The target was a Bro-N domain-containing protein from Collinsella.

Target sequence: MDSRDIEKWRVELDSYANVEDGVEYWLARDLMEPMGYTRWENFAEVVKRAKVSCETNKTPVDSHFRDTTKMITAGVAARAVKDYKLTRYACYLIAQNGDSNKQEIALAQAYFAVQTRRFHRSPG

Starting antibody Fv, numbered sequentially along each chain: VH: EVQLVQSGAEVKKPGASVKVSCKASGYTFTEHRIHWVRQAPGQGLEWIGGISPLFGITIYRRKFQGRVTMTADTSTSTVYMELSSLRSEDTAVYYCARRIKRILDYWGQGTLVTVSS VL: DVQVTQSPSSLSASVGDRVTITCRSSQSLLNITGINVLSWYLHKPGKAPQLLIYEASNRFSGVPDRFSGSGSGTDFTLTISSLQPEDFATYYCMQSWDPPRTFGQGTKVEIK

Structure prediction before any mutation:
């Protein structure tokens, strides 16, 4: 039952996936609404907790969370509001640190977990 | 082709509730959210909120929180918006629209709701 | 809430005229990949609104070439290069960068 619902939710989350130089990523601002957050300040706190979880797991934070100040684009980063480029693992940690009462968070956890295991191939 | 067909016009008294339907066709209903926008006479467009049909997951503009309820029926591909405790300023044309990412690409024909004593 | 303000509120024009409508946001709508989260809609009374332009400058499917969008950050423009009889309508910009989604107050384009 839940796996079918995860597949249907997959269409929305897949639609926000970006690929740059062969590297898959999501923007935190794109994930707010799918994850049930209406205010950036509240979602940014979840991202902050996920960064702490990343450190606790002995995984380099900068490999998974790239904020606006660490991206160099010709003038774009200086004019953009605060955001993050996130790996799939970062999105998984964000979902784990979200409000567990939100159904969107539970679905996001399942979505990002399916493809974070070391046996997953990069899907095309 | 994508179509959103809404229920007919309604006349209500202050304090009542109204429930507007929006039937979707031409795409996979559960894959896209439906958002609601209204336009009061002589006014611009005002976003109300949206629903994910799969689980009935909703987001409401703060102004409407506590008075609006959105539901979905996947067996009929229909979304409902119910607005309670109606006041004269709730008189408006109510539109449903399909959301793809950050845009509202296809809209229903609108439903006029008139609230008068 | 992010506010978007349109100018002018209304204008009168003739068929064939070039029309420009501006939209100014209280906050930058530019994301970190260079995309402006701003869309334009056309609305005629008694009809469903129609999406014209998304991401500030991309025409939606089936929208004629005479419609174009430009701008970045906080300042955006919708241009109709040669106004047609079916273009007399009210035009709205919408930001969807930050919830809640908000519309400009509208620009009514009337026949002269």
């Amino acid at each position: 039952m839940d796996s079918r619902d995860i597949e249907k939710w997959r269409v929305e989350l897949d639609s926000y996936a970006n690929v740059e130089d062969g590297v898959e990523y999501w923007l935190a601002r794109d994930l707010m609404e799918p994850m049930g957050y209406t205010r950036w300040e509240n979602f940014a706190e979840v991202v902050k907790r996920a960064k702490v979880s990343c450190e606790t797991n002995k995984t380099p934070v900068d490999s998974h969370f790239r904020d606006t100040t660490k991206m160099i684009t010709a003038g774009v980063a200086a004019r953009a509001v605060k955001d993050y480029k996130l790996t799939r693992y970062a999105c998984y940690l964000i979902a784990q640190n979200g409000d567990s009462n939100k159904q969107e968070i539970a679905l996001a956890q399942a979505y990002f977990a399916v493809q974070t295991r070391r046996f997953h191939r990069s899907p095309g | 082709e994508v179509q959103l067909v809404q229920s007919g016009a309604e006349v209500k008294k202050p304090g009542a509730s109204v429930k507007v339907s929006c039937k979707a066709s031409g795409y996979t209903f559960t894959e896209h959210r439906i958002h609601w926008v209204r336009q009061a006479p002589g006014q611009g467009l005002e976003w109300i909120g949206g629903i994910s049909p799969l689980f009935g997951i909703t987001i409401y503009r703060r102004k409407f929180q506590g008075r609006v309820t959105m539901t979905a029926d996947t067996s009929t591909s229909t979304v409902y918006m119910e607005l309670s405790s109606l006041r004269s300023e709730d008189t408006a044309v109510y539109y449903c629209a399909r959301r793809i990412k950050r845009i509202l690409d296809y809209w229903g024909q609108g439903t006029l709701v008139t609230v008068s004593s | 809430d992010v506010q978007v303000t349109q100018s002018p509120s209304s204008l009168s024009a003739s068929v064939g005229d070039r029309v420009t409508i501006t939209c100014r946001s209280s906050q930058s709508l530019l994301n970190i990949t260079g995309i402006n989260v701003l869309s334009w809609y056309l609305h005629k009374p008694g009809k469903a609104p129609q999406l014209l332009i998304y991401e500030a400058s991309n025409r939606f499917s089936g929208v004629p070439d005479r419609f174009s969008g430009s701008g970045s950050g906080t300042d955006f423009t919708l241009t109709i290069s040669s106004l047609q009889p079916e273009d007399f309508a009210t035009y709205y910009c919408m930001q969807s960068w930050d919830p809640p989604r908000t519309f400009g107050q509208g620009t009514k384009v009337e026949i002269k």

All structures and effects on binding below were computed predictions, not measurements.

## Trial 1: heavy-chain F55I and R102S

Where heavy-chain F55I and R102S were made, predicted affinity slipped. In the starting design, F55 in CDR-H2 lay against target D5, Q103 and L107, while R102 in CDR-H3 formed a salt bridge with target D30 and a hydrogen bond to the backbone of target R29.

Smaller side chains may have left both patches less well covered, but the variant could not be placed reliably, so the cause stayed uncertain. The starting design remained the parent sequence, the one on which the next variant was built.

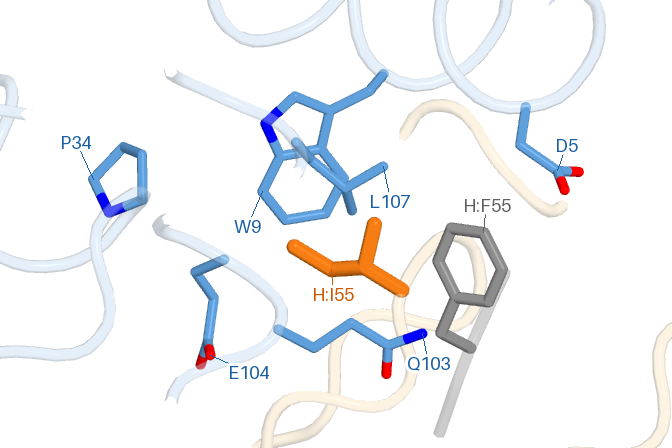
Heavy-chain F55I overlaid on the parent's pose near target D5, W9, Q103 and L107, with the old side chain gray, the new one orange and target residues blue. Here and below, any dashes link polar atoms that lie close in one sampled model; some don't hold up in repeat predictions, and the text doesn't count them.

## Trial 2: heavy-chain I57S and light-chain T33A

For heavy-chain I57S with light-chain T33A, the computed call was improved binding. I57 had rested against target W9, Q103 and E104, whereas serine hydrogen-bonded to E104. A small hydroxyl plausibly suited that carboxylate better than a branched hydrocarbon did. Light-chain A33 kept threonine's contacts with target Y25 and L27.

Nearby, heavy-chain L54 moved from target K8 to W9. Neither substitution was tested alone, and both entered the parent sequence.

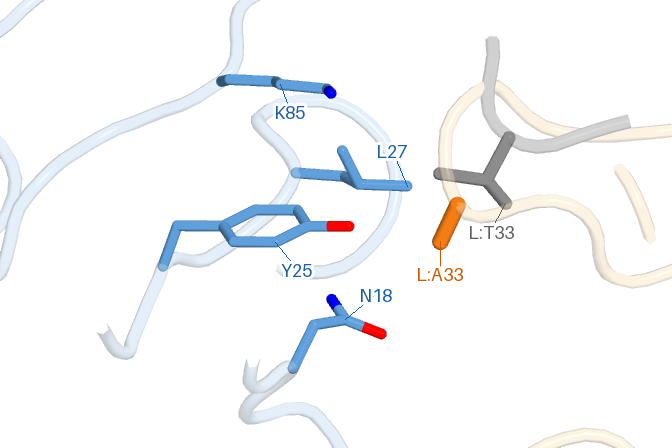
Light-chain T33A beside target N18, Y25, L27 and K85.

## Trial 3: heavy-chain I59Y

The heavy-chain I59Y variant was expected to bind on par with the parent sequence. Tyrosine touched target E33 and T38 just as isoleucine had, so its ring and hydroxyl apparently found nothing extra to do. I59 stayed.

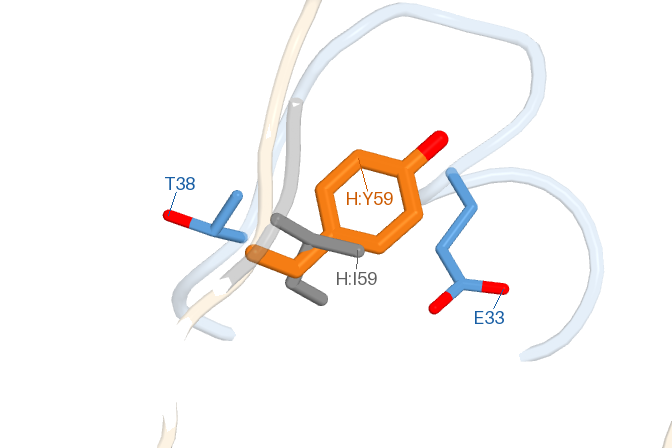
Heavy-chain I59Y with target E33 and T38.

## Trial 4: heavy-chain I59R and R102A

With heavy-chain I59R and R102A, the binder was expected to bind far less tightly. I59 had contacted target E33 and T38, and R102 had leaned on target Y16 while pairing with D30. No dependable pose emerged for the variant.

Arginine at position 59 may have brought positive charge too near target R39, while alanine would have removed most of the reach at position 102. Both explanations were inferences, and the pair was discarded.

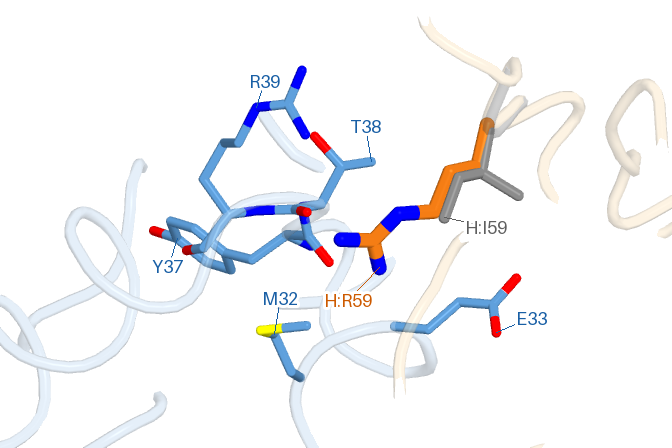
Heavy-chain I59R overlaid on the parent's pose near target E33, T38 and R39.

## Trial 5: light-chain A33S

When light-chain A33S was made, predicted affinity was preserved. Alanine's packing against target Y25 and L27 gave way to a hydrogen bond with Y25. That looked like an even trade, perhaps because a hydroxyl must give up water to make such a bond. The parent sequence kept alanine.

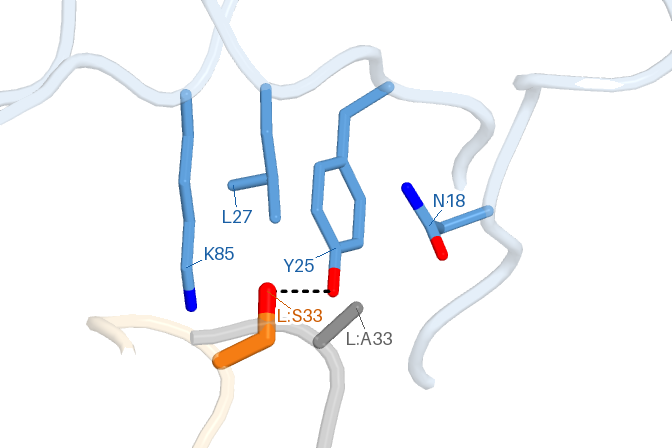
Light-chain A33S next to target Y25 and L27.

## Trial 6: light-chain L30D and N31D

For light-chain L30D with N31D, the computed call was unchanged binding. Aspartate at position 30 kept a backbone hydrogen bond to target K70 and added a salt bridge to it. Aspartate at position 31 still touched target L27 and gained its own backbone hydrogen bond to K70.

The pose also shifted, and heavy-chain E31 lost contact with target K8 and V11. That rearrangement, or the cost of desolvating the new charges, may have offset the gains. Neither substitution was kept.

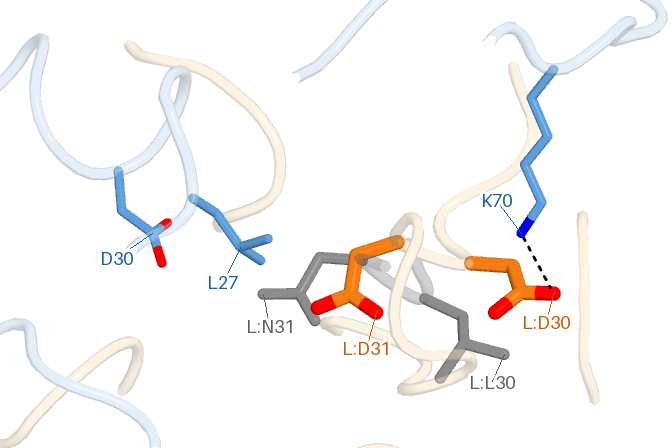
Light-chain L30D and N31D with target L27, D30 and K70.

## Trial 7: heavy-chain R33Y and light-chain I32V

The variant carrying heavy-chain R33Y and light-chain I32V was expected to bind more weakly than the parent sequence. R33 had formed a salt bridge with target E12, whereas tyrosine only grazed target E33 and E104. Light-chain I32 had nestled against target L27, T68, Y84 and K85. The shorter valine kept L27 and T68 and picked up D83, but lost Y84 and K85.

Either the reduced packing or the poorly seated tyrosine could have been responsible. The pair was dropped.

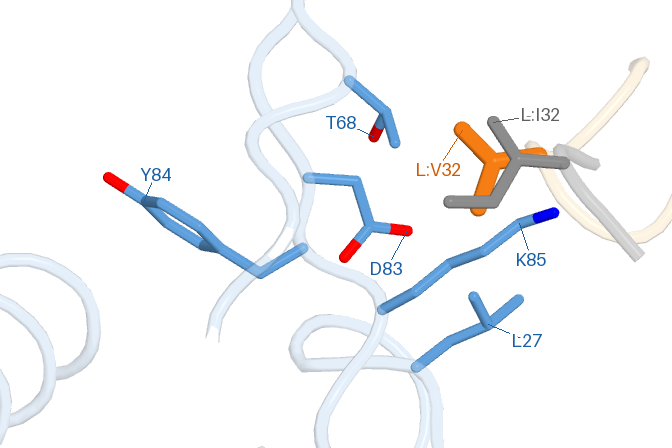
Light-chain I32V among target L27, T68, D83, Y84 and K85.

## Trial 8: heavy-chain R102L and light-chain A33V

With heavy-chain R102L and light-chain A33V, the binder was expected to bind about as tightly as before. Leucine gave up arginine's contact with target Y16 and its salt bridge to target D30, which it merely brushed. Valine kept target Y25 and L27 and also reached K85.

The salt bridge therefore seemed dispensable here, although valine's added packing may have masked a cost. The parent sequence was unchanged.

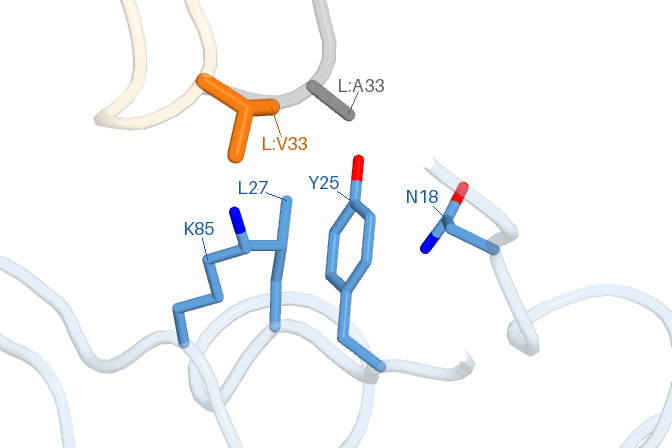
Light-chain A33V near target Y25, L27 and K85.

## Trial 9: light-chain P99F

Where light-chain P99F was made, predicted affinity climbed. The CDR-L3 proline had scarcely reached target M32, while phenylalanine settled against target E33. Heavy-chain H35 also gained a hydrogen bond to that glutamate, and light-chain W97 met target R29, though some heavy-chain contacts near the target's N-terminus were lost.

The ring probably filled space that proline had left open. As a lone substitution, P99F could be credited with the gain, and it joined the parent sequence.

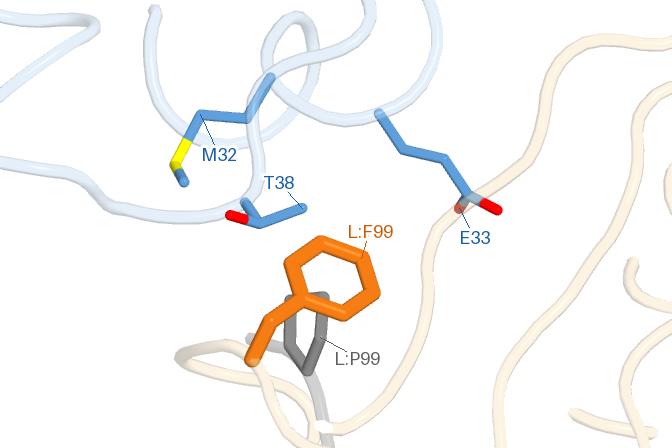
Light-chain P99F beside target M32, E33 and T38.

## Trial 10: heavy-chain T30S and F55Y

For heavy-chain T30S with F55Y, computed binding came out level with the parent sequence. Serine packed against and hydrogen-bonded to target K8, which threonine had hardly touched. Tyrosine retained phenylalanine's contacts with target W9 and L107, exchanged E104 for Q103, and made a backbone hydrogen bond to Q103.

The added polar contacts brought no evident benefit, and neither substitution was carried forward.

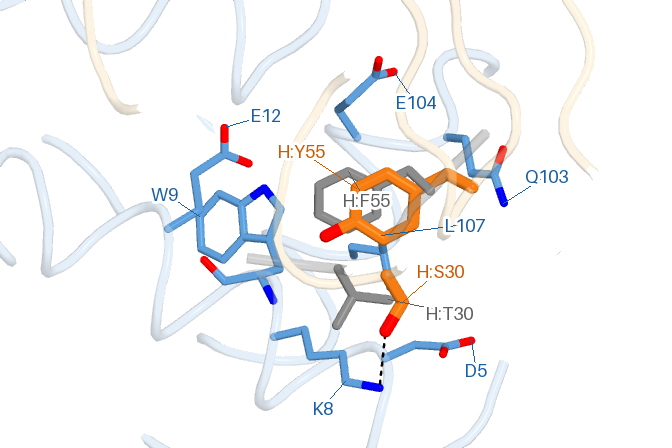
Heavy-chain T30S and F55Y with target K8, W9, Q103 and L107.

## Trial 11: heavy-chain R33Y and I103E

The variant with heavy-chain R33Y and I103E was expected to bind more strongly than the parent sequence. Tyrosine lost arginine's salt bridges to target E12 and E104 but kept its packing against target E33 and the hydrogen bond to that residue's backbone. Heavy-chain position 103 had no consistent target contact before or after. Elsewhere, heavy-chain L54 regained target W9, and heavy-chain K101 added a backbone hydrogen bond to target Y16.

Tyrosine was better seated than in trial 7, but both the parent and the accompanying substitution differed. I103E might have acted indirectly through CDR-H3, though the contacts did not settle this. Both substitutions were kept.

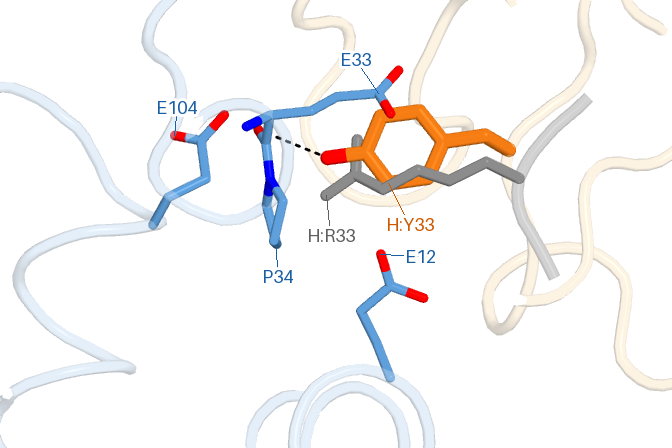
Heavy-chain R33Y near target E12, E33, P34 and E104.

## Trial 12: heavy-chain S57M and T58N

With heavy-chain S57M and T58N, the binder was expected to bind much less tightly. S57 had hydrogen-bonded to target E104, while T58 had only skimmed target T38.

The variant had no trustworthy pose, but methionine could not have supplied serine's hydroxyl. A preference for a small polar residue here would also fit trial 2, although T58N may have contributed. Both were rejected.

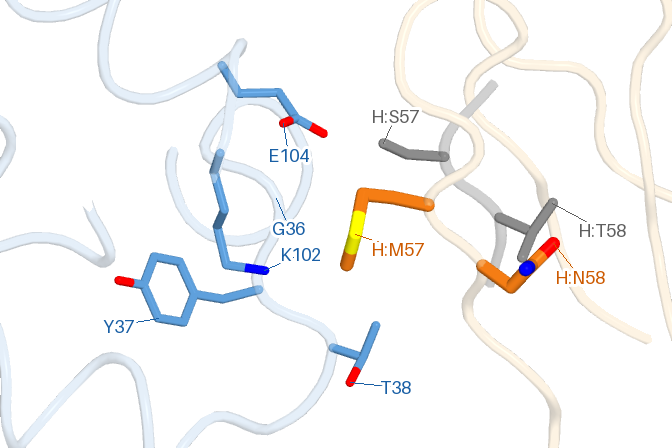
Heavy-chain S57M and T58N near target T38, K102 and E104.

## Trial 13: heavy-chain F55W and light-chain I32Y

When heavy-chain F55W and light-chain I32Y were made, predicted affinity fell sharply. F55 had fitted against target W9, Q103, E104 and L107, and I32 against target L27, D83, Y84 and K85.

Larger rings may have overcrowded either site, but no reliable pose was available to show it. The parent sequence stood.

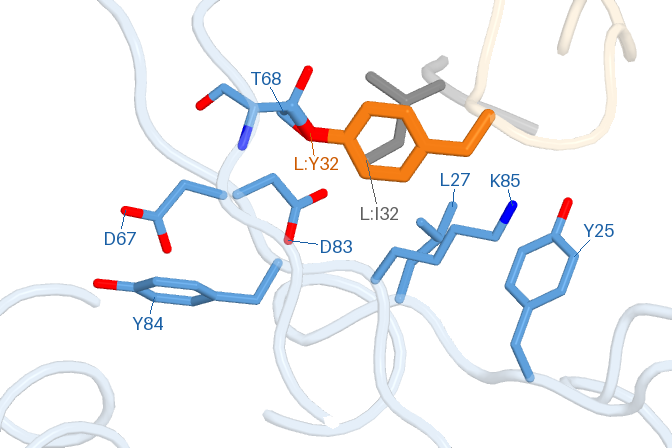
Light-chain I32Y among target L27, D83, Y84 and K85.

## Trial 14: light-chain A33E and D98E

For light-chain A33E with D98E, the computed call was greatly weakened binding. A33 had sat against target Y25 and L27, and D98 had formed a salt bridge with target R29.

The variant's placement was too uncertain to read new contacts. Glutamate at position 33 may have forced a charge onto a largely nonpolar patch near target E20, and the longer acid at position 98 may have strained the salt bridge. Neither was kept.

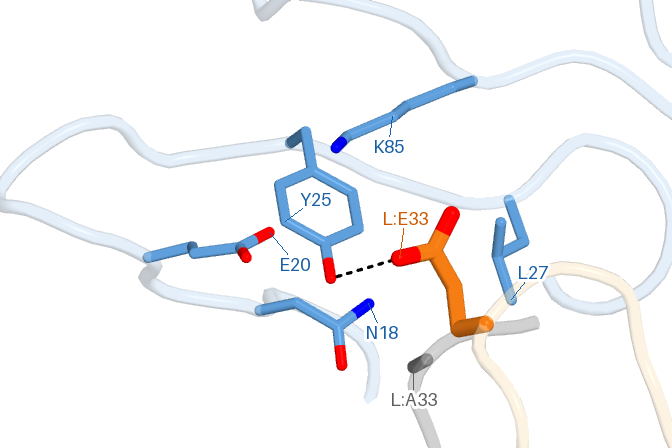
Light-chain A33E near target E20, Y25, L27 and K85.

## What the predictions favored

The best design came from trial 11 and was predicted to bind far better than the start, with moderate confidence in its modelled interface. It carried heavy-chain R33Y, I57S and I103E, plus light-chain T33A and P99F.

Final sequence: VH: EVQLVQSGAEVKKPGASVKVSCKASGYTFTEHYIHWVRQAPGQGLEWIGGISPLFGSTIYRRKFQGRVTMTADTSTSTVYMELSSLRSEDTAVYYCARRIKRELDYWGQGTLVTVSS VL: DVQVTQSPSSLSASVGDRVTITCRSSQSLLNIAGINVLSWYLHKPGKAPQLLIYEASNRFSGVPDRFSGSGSGTDFTLTISSLQPEDFATYYCMQSWDFPRTFGQGTKVEIK

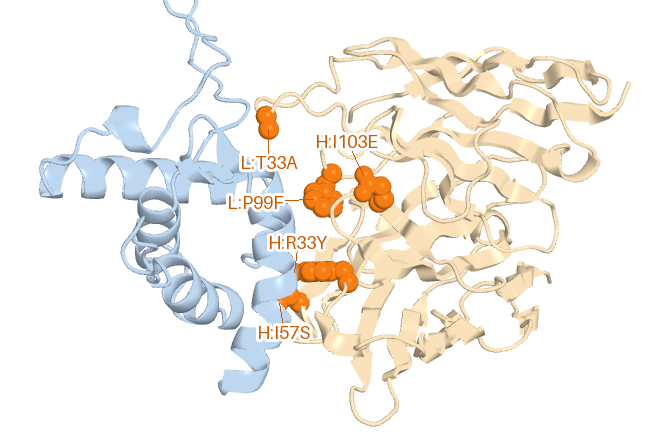
The final complex, with the target pale blue, the binder pale orange and side chains that differ from the start as orange spheres.

Around target M32 and E33, the predictions favored an aromatic ring at light-chain 99, alongside heavy-chain H35 and Y33, though that tyrosine was favored only in a design with light-chain F99 and heavy-chain E103. Salt bridges from heavy-chain R99 to target E12 and E33, and from light-chain D98 to target R29, remained in the final model but were never tested alone. Heavy-chain R102 paired with target D30. Leucine was tolerated there, while both variants with a small residue fared worse, always alongside a second substitution.

Near target W9, E104 and L107, the predictions favored phenylalanine or tyrosine at heavy-chain 55 and a small hydrogen-bond donor at heavy-chain 57. Around target Y25, L27 and Y84, they favored isoleucine at light-chain 32 and a small uncharged residue at light-chain 33.

The changes to avoid, on the evidence of paired substitutions only, were much greater bulk at heavy-chain 55 or 57 or light-chain 32, arginine at heavy-chain 59, and glutamate at light-chain 33 or 98.